# Designing a minibinder for Gloeobacter Gll2575

The target is the Gll2575 protein from Gloeobacter, or possibly one domain of it: MFQSNPAEPLPTAEQLPDSDGKPLDNELQVEVASLLSAILSLAWAARTDWFFGANLGLYYAPDEEPVVPDGFLSLGVQRHKGEYGRPSYVVWEEGALPVLVLEIVSRTYRGEYGSKLALYQQLEIPYYVIYNPMRRRQQSPFAAYRLVGGNYHRQETEPFWMQEVGLGLGRGEGTYKGWQREWLYWFDQDGRRLPTPEEQMEQERAKIAALEQRLRQLGEAPGGL

The starting design is an 84-residue minibinder: MSIMEKIGLEFIKELEKREGVEVLKYKMYSDGLAIKYKDRKGRKRIGIVVVNLEENKVQAIPFDREEVVKILNEAIKKVKKEEQ

Structure prediction before any mutation:
């Protein structure tokens, strides 16, 4: 049973529907993804070869319904596309599947441990992470999977190191947008948490204040030394 | 059957042979091919090949790009010979 339509090209992102088909259940899903994106935008500010998507349709095949991960990271793709950005992530336009997919468990079960896990495994996405902050369905709050030989294998180490990304992913306590709680963060190869933009700004302010203090002290030294 | 359809079918035959896969379903486009296939271990996979001749681009997911280019060139050559 072969179906063919060789007169038509593969559909473009502009031709495909916007794929925000299900609303996010809560504010936390939005802000977890937002924080992860913000940290990368700071840490990788000089790079143009990555994209972090959230609440954005992922078209992995032209005649399949898109999936809408809570977060995903692709490498080797354009950082920014046009004045208005991507309407969706279309794999055959981008030339790459995500290296990492993140799903955040909410009140509504959306197949994170079942059908979505099976799909991402079928697509051979190297890393799959489930963040379950409310500990629903008697599952751990953090579950990470690495693709090995075409199958996902549960990993127990946190931060979860992803060699192809050059970063780890894991939980930490901190403040983002005035909200003090557990968040997901990126970690470097030494296991140190990457700073948020707010944290980086405070670090820079502290450095400036310290430098100003030392310059005042030098100007007050006897003999002008 | 169009020349593009003939090339697509020949490409699929050669892909199955070289990659050791079984293509279960496919859909052809003027600039590409989407497939559902079983890999060497019988696991169901999805593959996409894109050909943009104006930009000299070939993309192949998850297959190796250089191997896909070789398979595509062989398929084109076979079909052109048969059309003569």

The site takes in the target's N-terminal stretch from Phe2 to Pro11, a loop from Tyr60 to Glu64, the region from Val91 to Leu97, the run from Gln121 to Glu124, and a loop at Gly149 and Gly150. The binder meets it mainly with four strands and their connecting loops.

Every structure and outcome here comes from computational prediction, and no binding has been measured. Each trial mutates the baseline, meaning the best design so far. Mutations always refer to the binder.

## Trial 1

Problem: Binder Lys27, in strand 1, grazes target Gln3 and Asp63. Ser30, in the following loop, makes backbone hydrogen bonds with target Pro6 and Glu8. What does K27G/S30R do?

Solution: Predicted binding is much weaker, and the baseline stays. The variant has no reliable pose from which to read contacts. Glycine may loosen the strand, or arginine may crowd the target's N-terminal stretch.

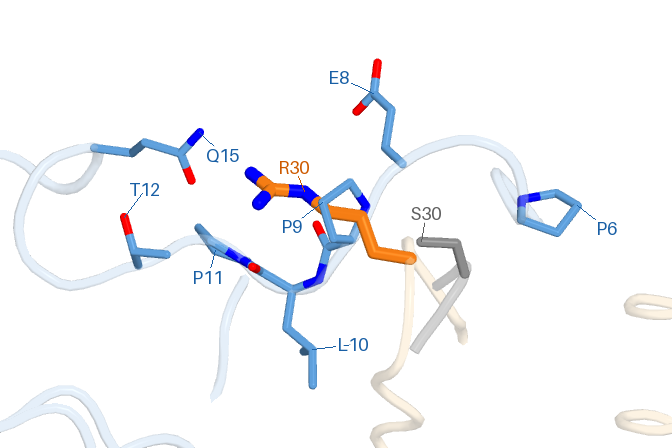
S30R, with the variant laid onto the earlier pose near target Pro6, Glu8 and Pro9; close-ups show old side chains in gray, new ones in orange and target residues in blue. Throughout, dashed lines are the polar contacts of just the one model drawn; a bond that most other predictions lack is treated as absent in the text.

## Trial 2

Problem: Binder Glu5, in helix 1, rests on target Pro6, while Lys27 lies lightly against target Gln3 and Asp63. How does E5D/K27R compare?

Solution: Predicted binding is essentially unchanged, so neither mutation is kept. Asp5 only brushes target Asn5, and Arg27 brushes target Asp63. Binder Arg45 gains a hydrogen bond to the backbone of target Gln121. Both swaps preserve charge at modest contacts, which may be why they matter little.

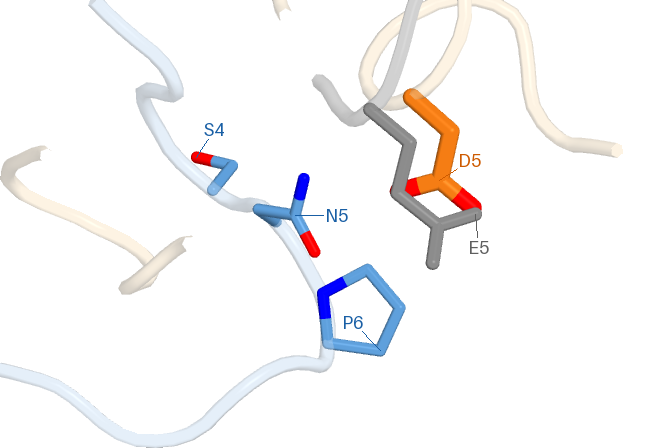
E5D beside target Ser4, Asn5 and Pro6.

## Trial 3

Problem: Binder Asp31, in a loop, sits against target Pro9 and Leu10 and hydrogen-bonds to the Leu10 backbone. Ile48, in strand 3, contacts target Trp92. What follows from D31N/I48Y?

Solution: The pair gives weaker predicted binding and is dropped. Asn31 keeps the hydrogen bond but packs only against Pro9. Tyr48 reaches target Tyr60, Ala61, Val91 and Trp92, hydrogen-bonding to the backbone of the first two. More contacts need not mean a better fit: the large, polar-tipped ring may sit awkwardly here, though either mutation could be responsible.

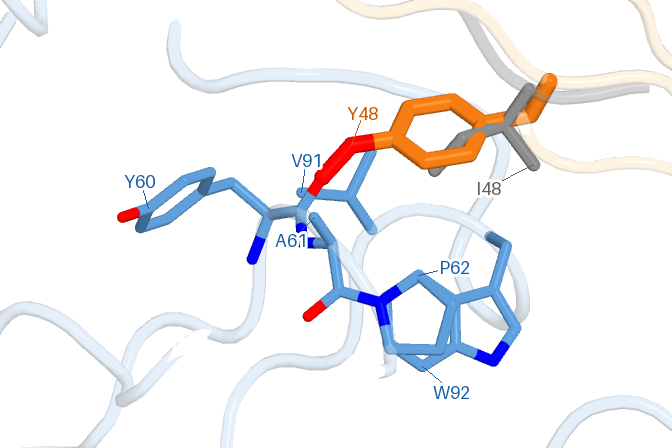
I48Y among target Tyr60, Ala61, Val91 and Trp92.

## Trial 4

Problem: Binder Lys36, in strand 2, forms a salt bridge with target Glu64, and Ile48 leans on target Trp92. What is the effect of K36Y/I48L?

Solution: Predicted binding is stronger, and this becomes the baseline. Tyr36 lies against Glu64 in place of the salt bridge, while Leu48 contacts target Val91 as well as Trp92. Binder Arg45 again hydrogen-bonds to the backbone of target Gln121. Leucine branches farther from the backbone than isoleucine and may fit this hydrophobic patch better, but the credit belongs to the pair.

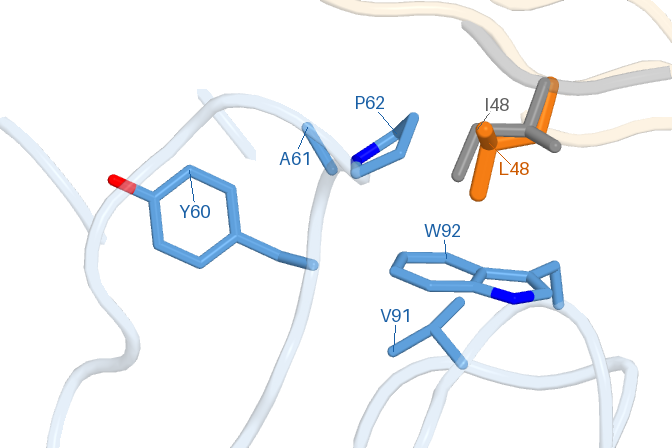
I48L with target Val91 and Trp92.

## Trial 5

Problem: Binder Leu9, in helix 1, just reaches target Phe2. Asp31 still contacts target Pro9 and Leu10 and bonds to the Leu10 backbone. Does L9M/D31N make a difference?

Solution: Predicted binding holds about level, and the baseline stands. Met9 has no lasting target contact, and binder Glu5 loses a hydrogen bond to target Ser4. Asn31 preserves the aspartate's contacts, suggesting that this position needs no negative charge. That also makes Tyr48 the likelier cause in trial 3.

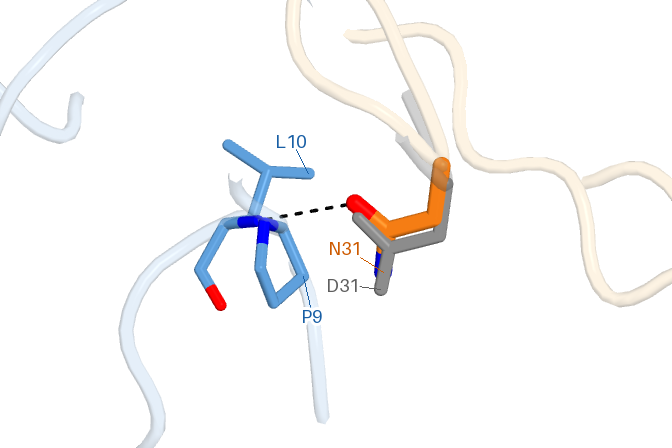
D31N next to target Pro9 and Leu10.

## Trial 6

Problem: In the baseline, binder Lys27 forms a salt bridge with target Asp63, and Ile46, in strand 3, packs against target Tyr60. How does K27R/I46T fare?

Solution: Weaker binding is predicted, so the pair is set aside. Arg27 keeps the salt bridge and packs against target Gln3 and Asp63, but Thr46 only skims target Tyr60, Ala61 and Gln122. Since K27R was tolerated in trial 2, the likelier cause is that threonine fills this space poorly.

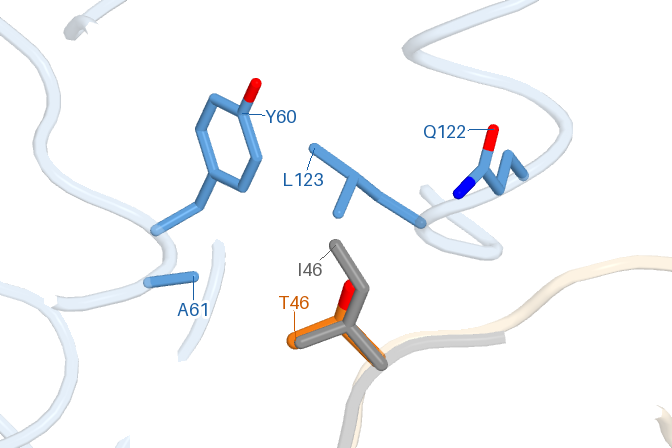
I46T facing target Tyr60, Ala61 and Gln122.

## Trial 7

Problem: Binder Glu5 hydrogen-bonds to target Ser4 and rests on Pro6. Met28, in strand 1, lightly touches target Gln3 through Pro6. What happens with E5F/M28N?

Solution: There is little change in predicted binding, and neither mutation carries forward. Phe5 grazes target Asn5, Asn28 makes no consistent contact, and binder Tyr26 stops packing against target Phe2. These contacts near the target's N-terminus appear to contribute little.

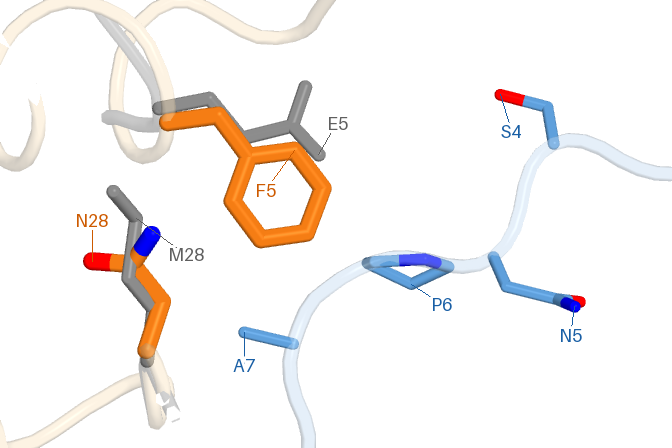
E5F and M28N alongside target Ser4, Asn5, Pro6 and Ala7.

## Trial 8

Problem: Binder Tyr26, in strand 1, contacts target Phe2 and Gln3, with a backbone hydrogen bond to Gln3. Ile46 lies against target Tyr60. Where does Y26F/I46N leave the design?

Solution: Predicted binding stays about the same, as does the baseline. Phe26 has no steady hold on the target. Asn46 packs against target Tyr60 and Leu123 and hydrogen-bonds to Gln122. Position 46 therefore seems to accept a polar side chain that maintains the packing, as threonine did not.

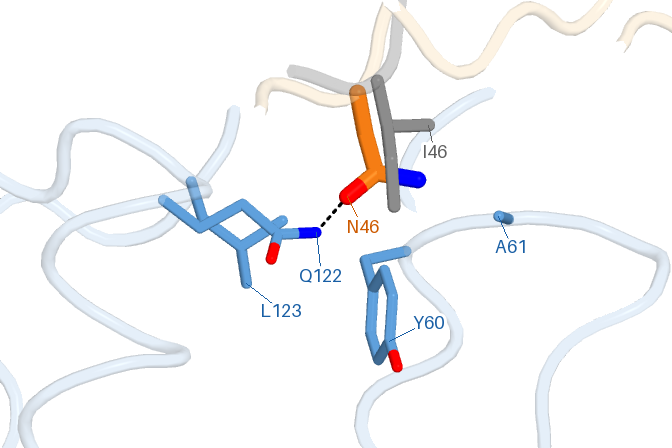
I46N with target Tyr60, Gln122 and Leu123.

## Trial 9

Problem: Binder Asp31 holds target Pro9 and Leu10. Arg45, in strand 3, packs and forms a salt bridge with target Glu124, and hydrogen-bonds to the Gln121 backbone. What does D31F/R45T bring?

Solution: Predicted binding becomes far weaker, and the variant is discarded. No dependable pose emerges. Phenylalanine cannot make the side-chain hydrogen bond available to aspartate or asparagine, and threonine lacks arginine's reach and charge. Either loss could explain the result.

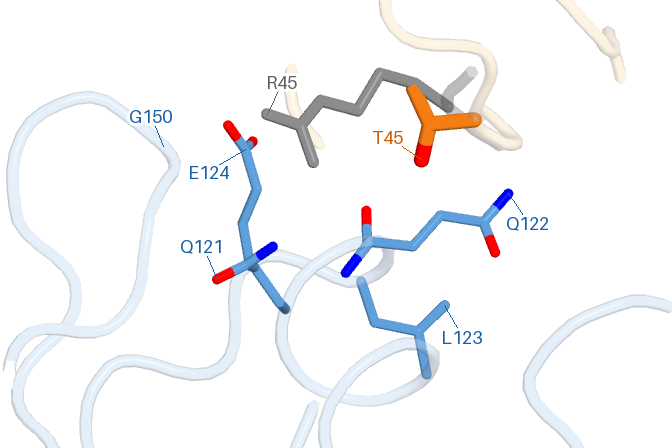
R45T, with the variant laid onto the earlier pose near target Gln121, Glu124 and Gly150.

## Trial 10

Problem: Binder Gly8, in helix 1, has no regular target contact, and Met28 brushes target Gln3 through Pro6. What comes of G8L/M28E?

Solution: This variant has weaker predicted binding and is not kept. Neither new residue contacts the target consistently, and binder Glu5 loses its contacts with target Ser4 and Pro6. Similar losses were tolerated in trial 7, so the contacts do not explain the outcome. Leucine's bulk or glutamate's charge might disturb the binder's own packing.

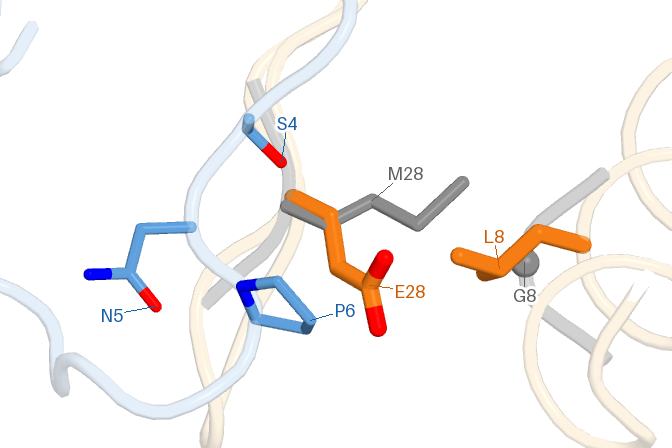
M28E and G8L near target Ser4, Asn5 and Pro6.

## Trial 11

Problem: Binder Tyr26 contacts target Phe2 and Gln3, while Ser30 pairs its backbone with target Pro6 and Glu8. How does the design respond to Y26R/S30G?

Solution: The prediction is for weaker binding, leaving the baseline in place. Arg26 barely reaches Phe2, and binder Arg45 loses its hydrogen bond to target Gln121. Gly30 retains both backbone pairings. Glycine's flexibility may make them costlier to form, or position 26 may prefer an aromatic ring.

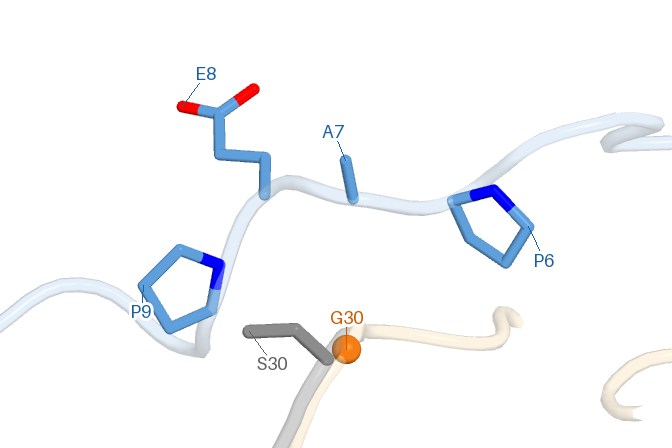
S30G along target Pro6, Ala7, Glu8 and Pro9.

## Trial 12

Problem: Binder Glu5 touches target Ser4 and Pro6, and Ser30 makes its backbone bonds to target Pro6 and Glu8. What about E5I/S30K?

Solution: Predicted binding is comparable to that of the baseline, which remains. Ile5 packs against Ser4 and Pro6, while binder Tyr26 loses its packing with target Phe2. Lys30 keeps the backbone bond to Glu8 and leans on target Pro9. A long, positive side chain evidently can fit here, which shifts suspicion in trial 1 toward Gly27.

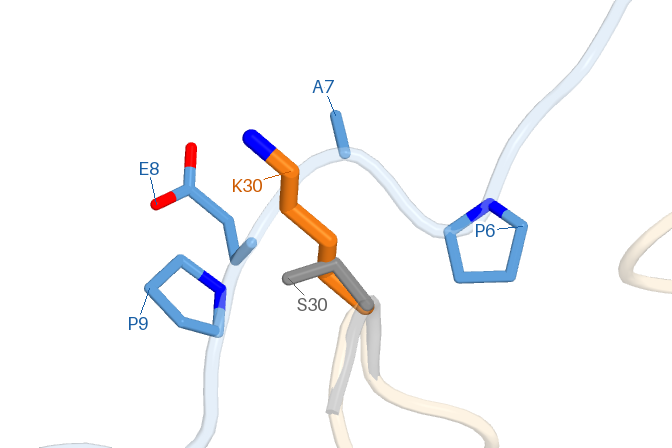
S30K beside target Pro6, Glu8 and Pro9.

## Trial 13

Problem: Binder Ala60, in strand 4, and Lys80, in helix 2, make no sustained contact with the target. What does A60I/K80L do?

Solution: Predicted binding is much stronger, and both mutations enter the baseline. Neither new residue has a steady target contact, though neighboring binder Ile61 now packs against target Val91. That seems too little to explain the gain. Isoleucine favors strands and leucine suits helices, so the pair may stabilize the fold that presents the interface.

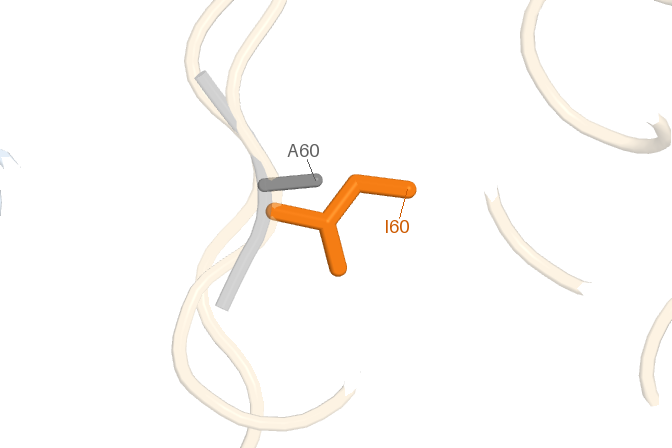
A60I, with no target residue close enough to be drawn.

## Trial 14

Problem: Binder Tyr29, in strand 1, packs against target Pro9, Leu10 and Pro62. Arg45 forms a salt bridge with target Glu124 and bonds to the Gln121 and Gly150 backbones. What results from Y29K/R45G?

Solution: Far weaker binding is predicted, so the baseline is retained. The model cannot place this variant with confidence. Lysine is probably a poor substitute for a ring among nonpolar residues, and glycine offers none of arginine's side-chain bonds. Both variants lacking Arg45 fare badly, although each carries a second mutation.

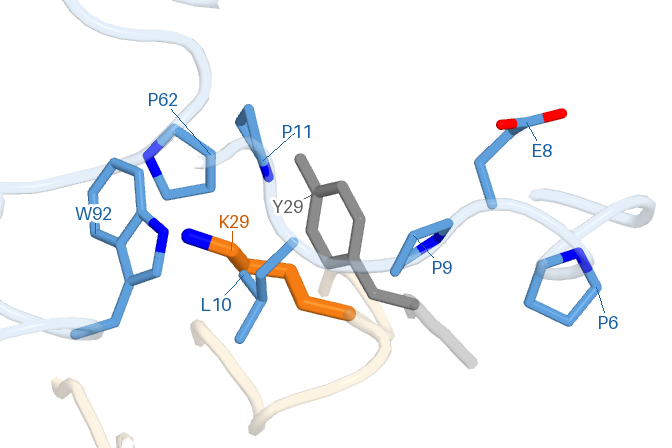
Y29K, with the variant laid onto the earlier pose near target Pro9, Leu10 and Pro62.

## Trial 15

Problem: Binder Glu22, in strand 1, and Phe63, in the loop after strand 4, both lack persistent target contacts. How does E22K/F63K turn out?

Solution: The pair yields stronger predicted binding and joins the baseline. Lys22 still has no regular contact, and Lys63 just grazes target Gly76, Gly95 and Ala96, which hardly accounts for the change. Added positive charge may complement a site containing several acidic residues.

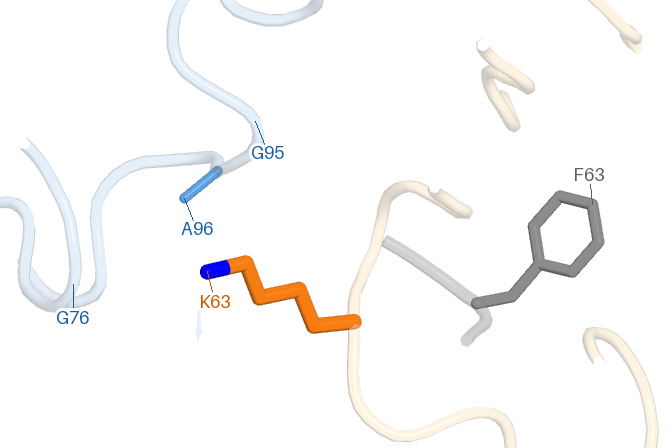
F63K, with the old binder laid onto the new pose near target Gly76, Gly95 and Ala96.

## Trial 16

Problem: Binder Tyr36 packs against target Glu64 and hydrogen-bonds to it. Lys63 skims target Gly76, Gly95 and Ala96. What is the effect of Y36V/K63Y?

Solution: Predicted binding is much weaker, and the mutations are rejected. Neither new residue keeps a steady target contact. Binder Lys25 picks up a salt bridge with Glu64 and Val50 contacts target Leu10, but Lys27 and Leu48 lose their packing with target Asp63 and Val91, respectively. Valine is probably too short to engage Glu64 as lysine and tyrosine do, and losing the charge at position 63 may also count.

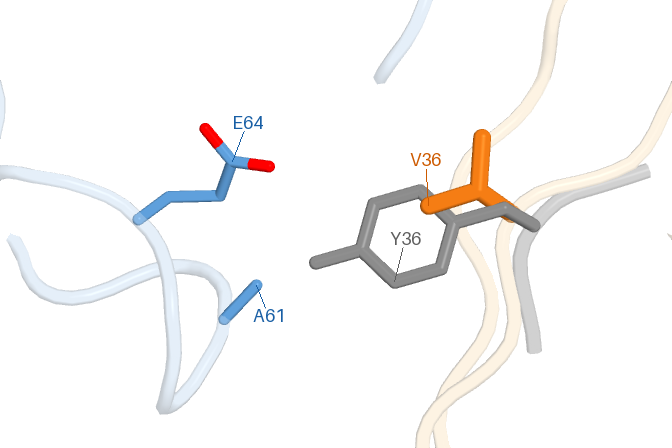
Y36V near target Ala61 and Glu64.

## The resulting design

The best design combines K36Y/I48L, A60I/K80L and E22K/F63K. Its modelled interface is confident, and its predicted binding is much stronger than that of the starting design.

Final sequence: MSIMEKIGLEFIKELEKREGVKVLKYKMYSDGLAIYYKDRKGRKRIGLVVVNLEENKVQIIPKDREEVVKILNEAIKKVLKEEQ

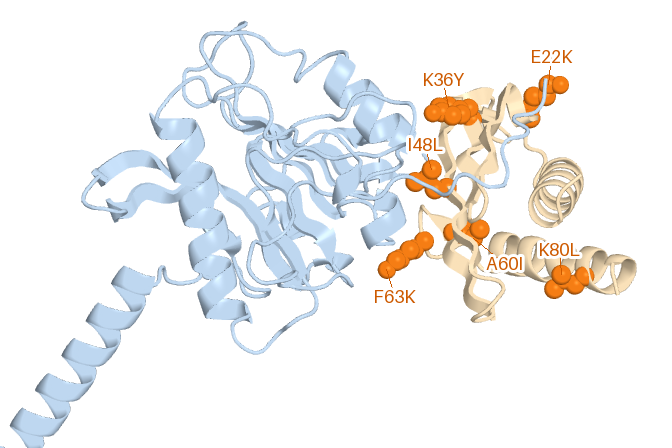
The whole final complex, with the target in pale blue, the binder in pale orange and side chains that differ from the start as orange spheres.

## What this target wants

The predictions favor nonpolar packing at the center of the interface. Binder Tyr29 covers target Pro9, Leu10 and Pro62. Leu48, Val50 and Ile61 share the surface formed by target Val91, Trp92, Gly95 and Leu97, with leucine looking preferable to tyrosine at position 48. Position 46 seems to need enough reach to pack against target Tyr60, as isoleucine and asparagine do.

Around that center, the favored design meets the target's acidic residues with long side chains: binder Arg45 at Glu124, Lys27 at Asp63 and Tyr36 at Glu64. Binder position 30 pairs its backbone with target Glu8, while aspartate or asparagine at 31 bonds to the backbone of target Leu10. Position 5 tolerates varied chemistry. Away from the main contacts, the predictions favor Ile60 with Leu80, and Lys22 with Lys63.

The changes to avoid are glycine at binder positions 27 or 30, lysine at 29, a bulky ring at 31, and short side chains at 36 or 45. Each appears only alongside another mutation, so these cautions remain inferences from the predictions.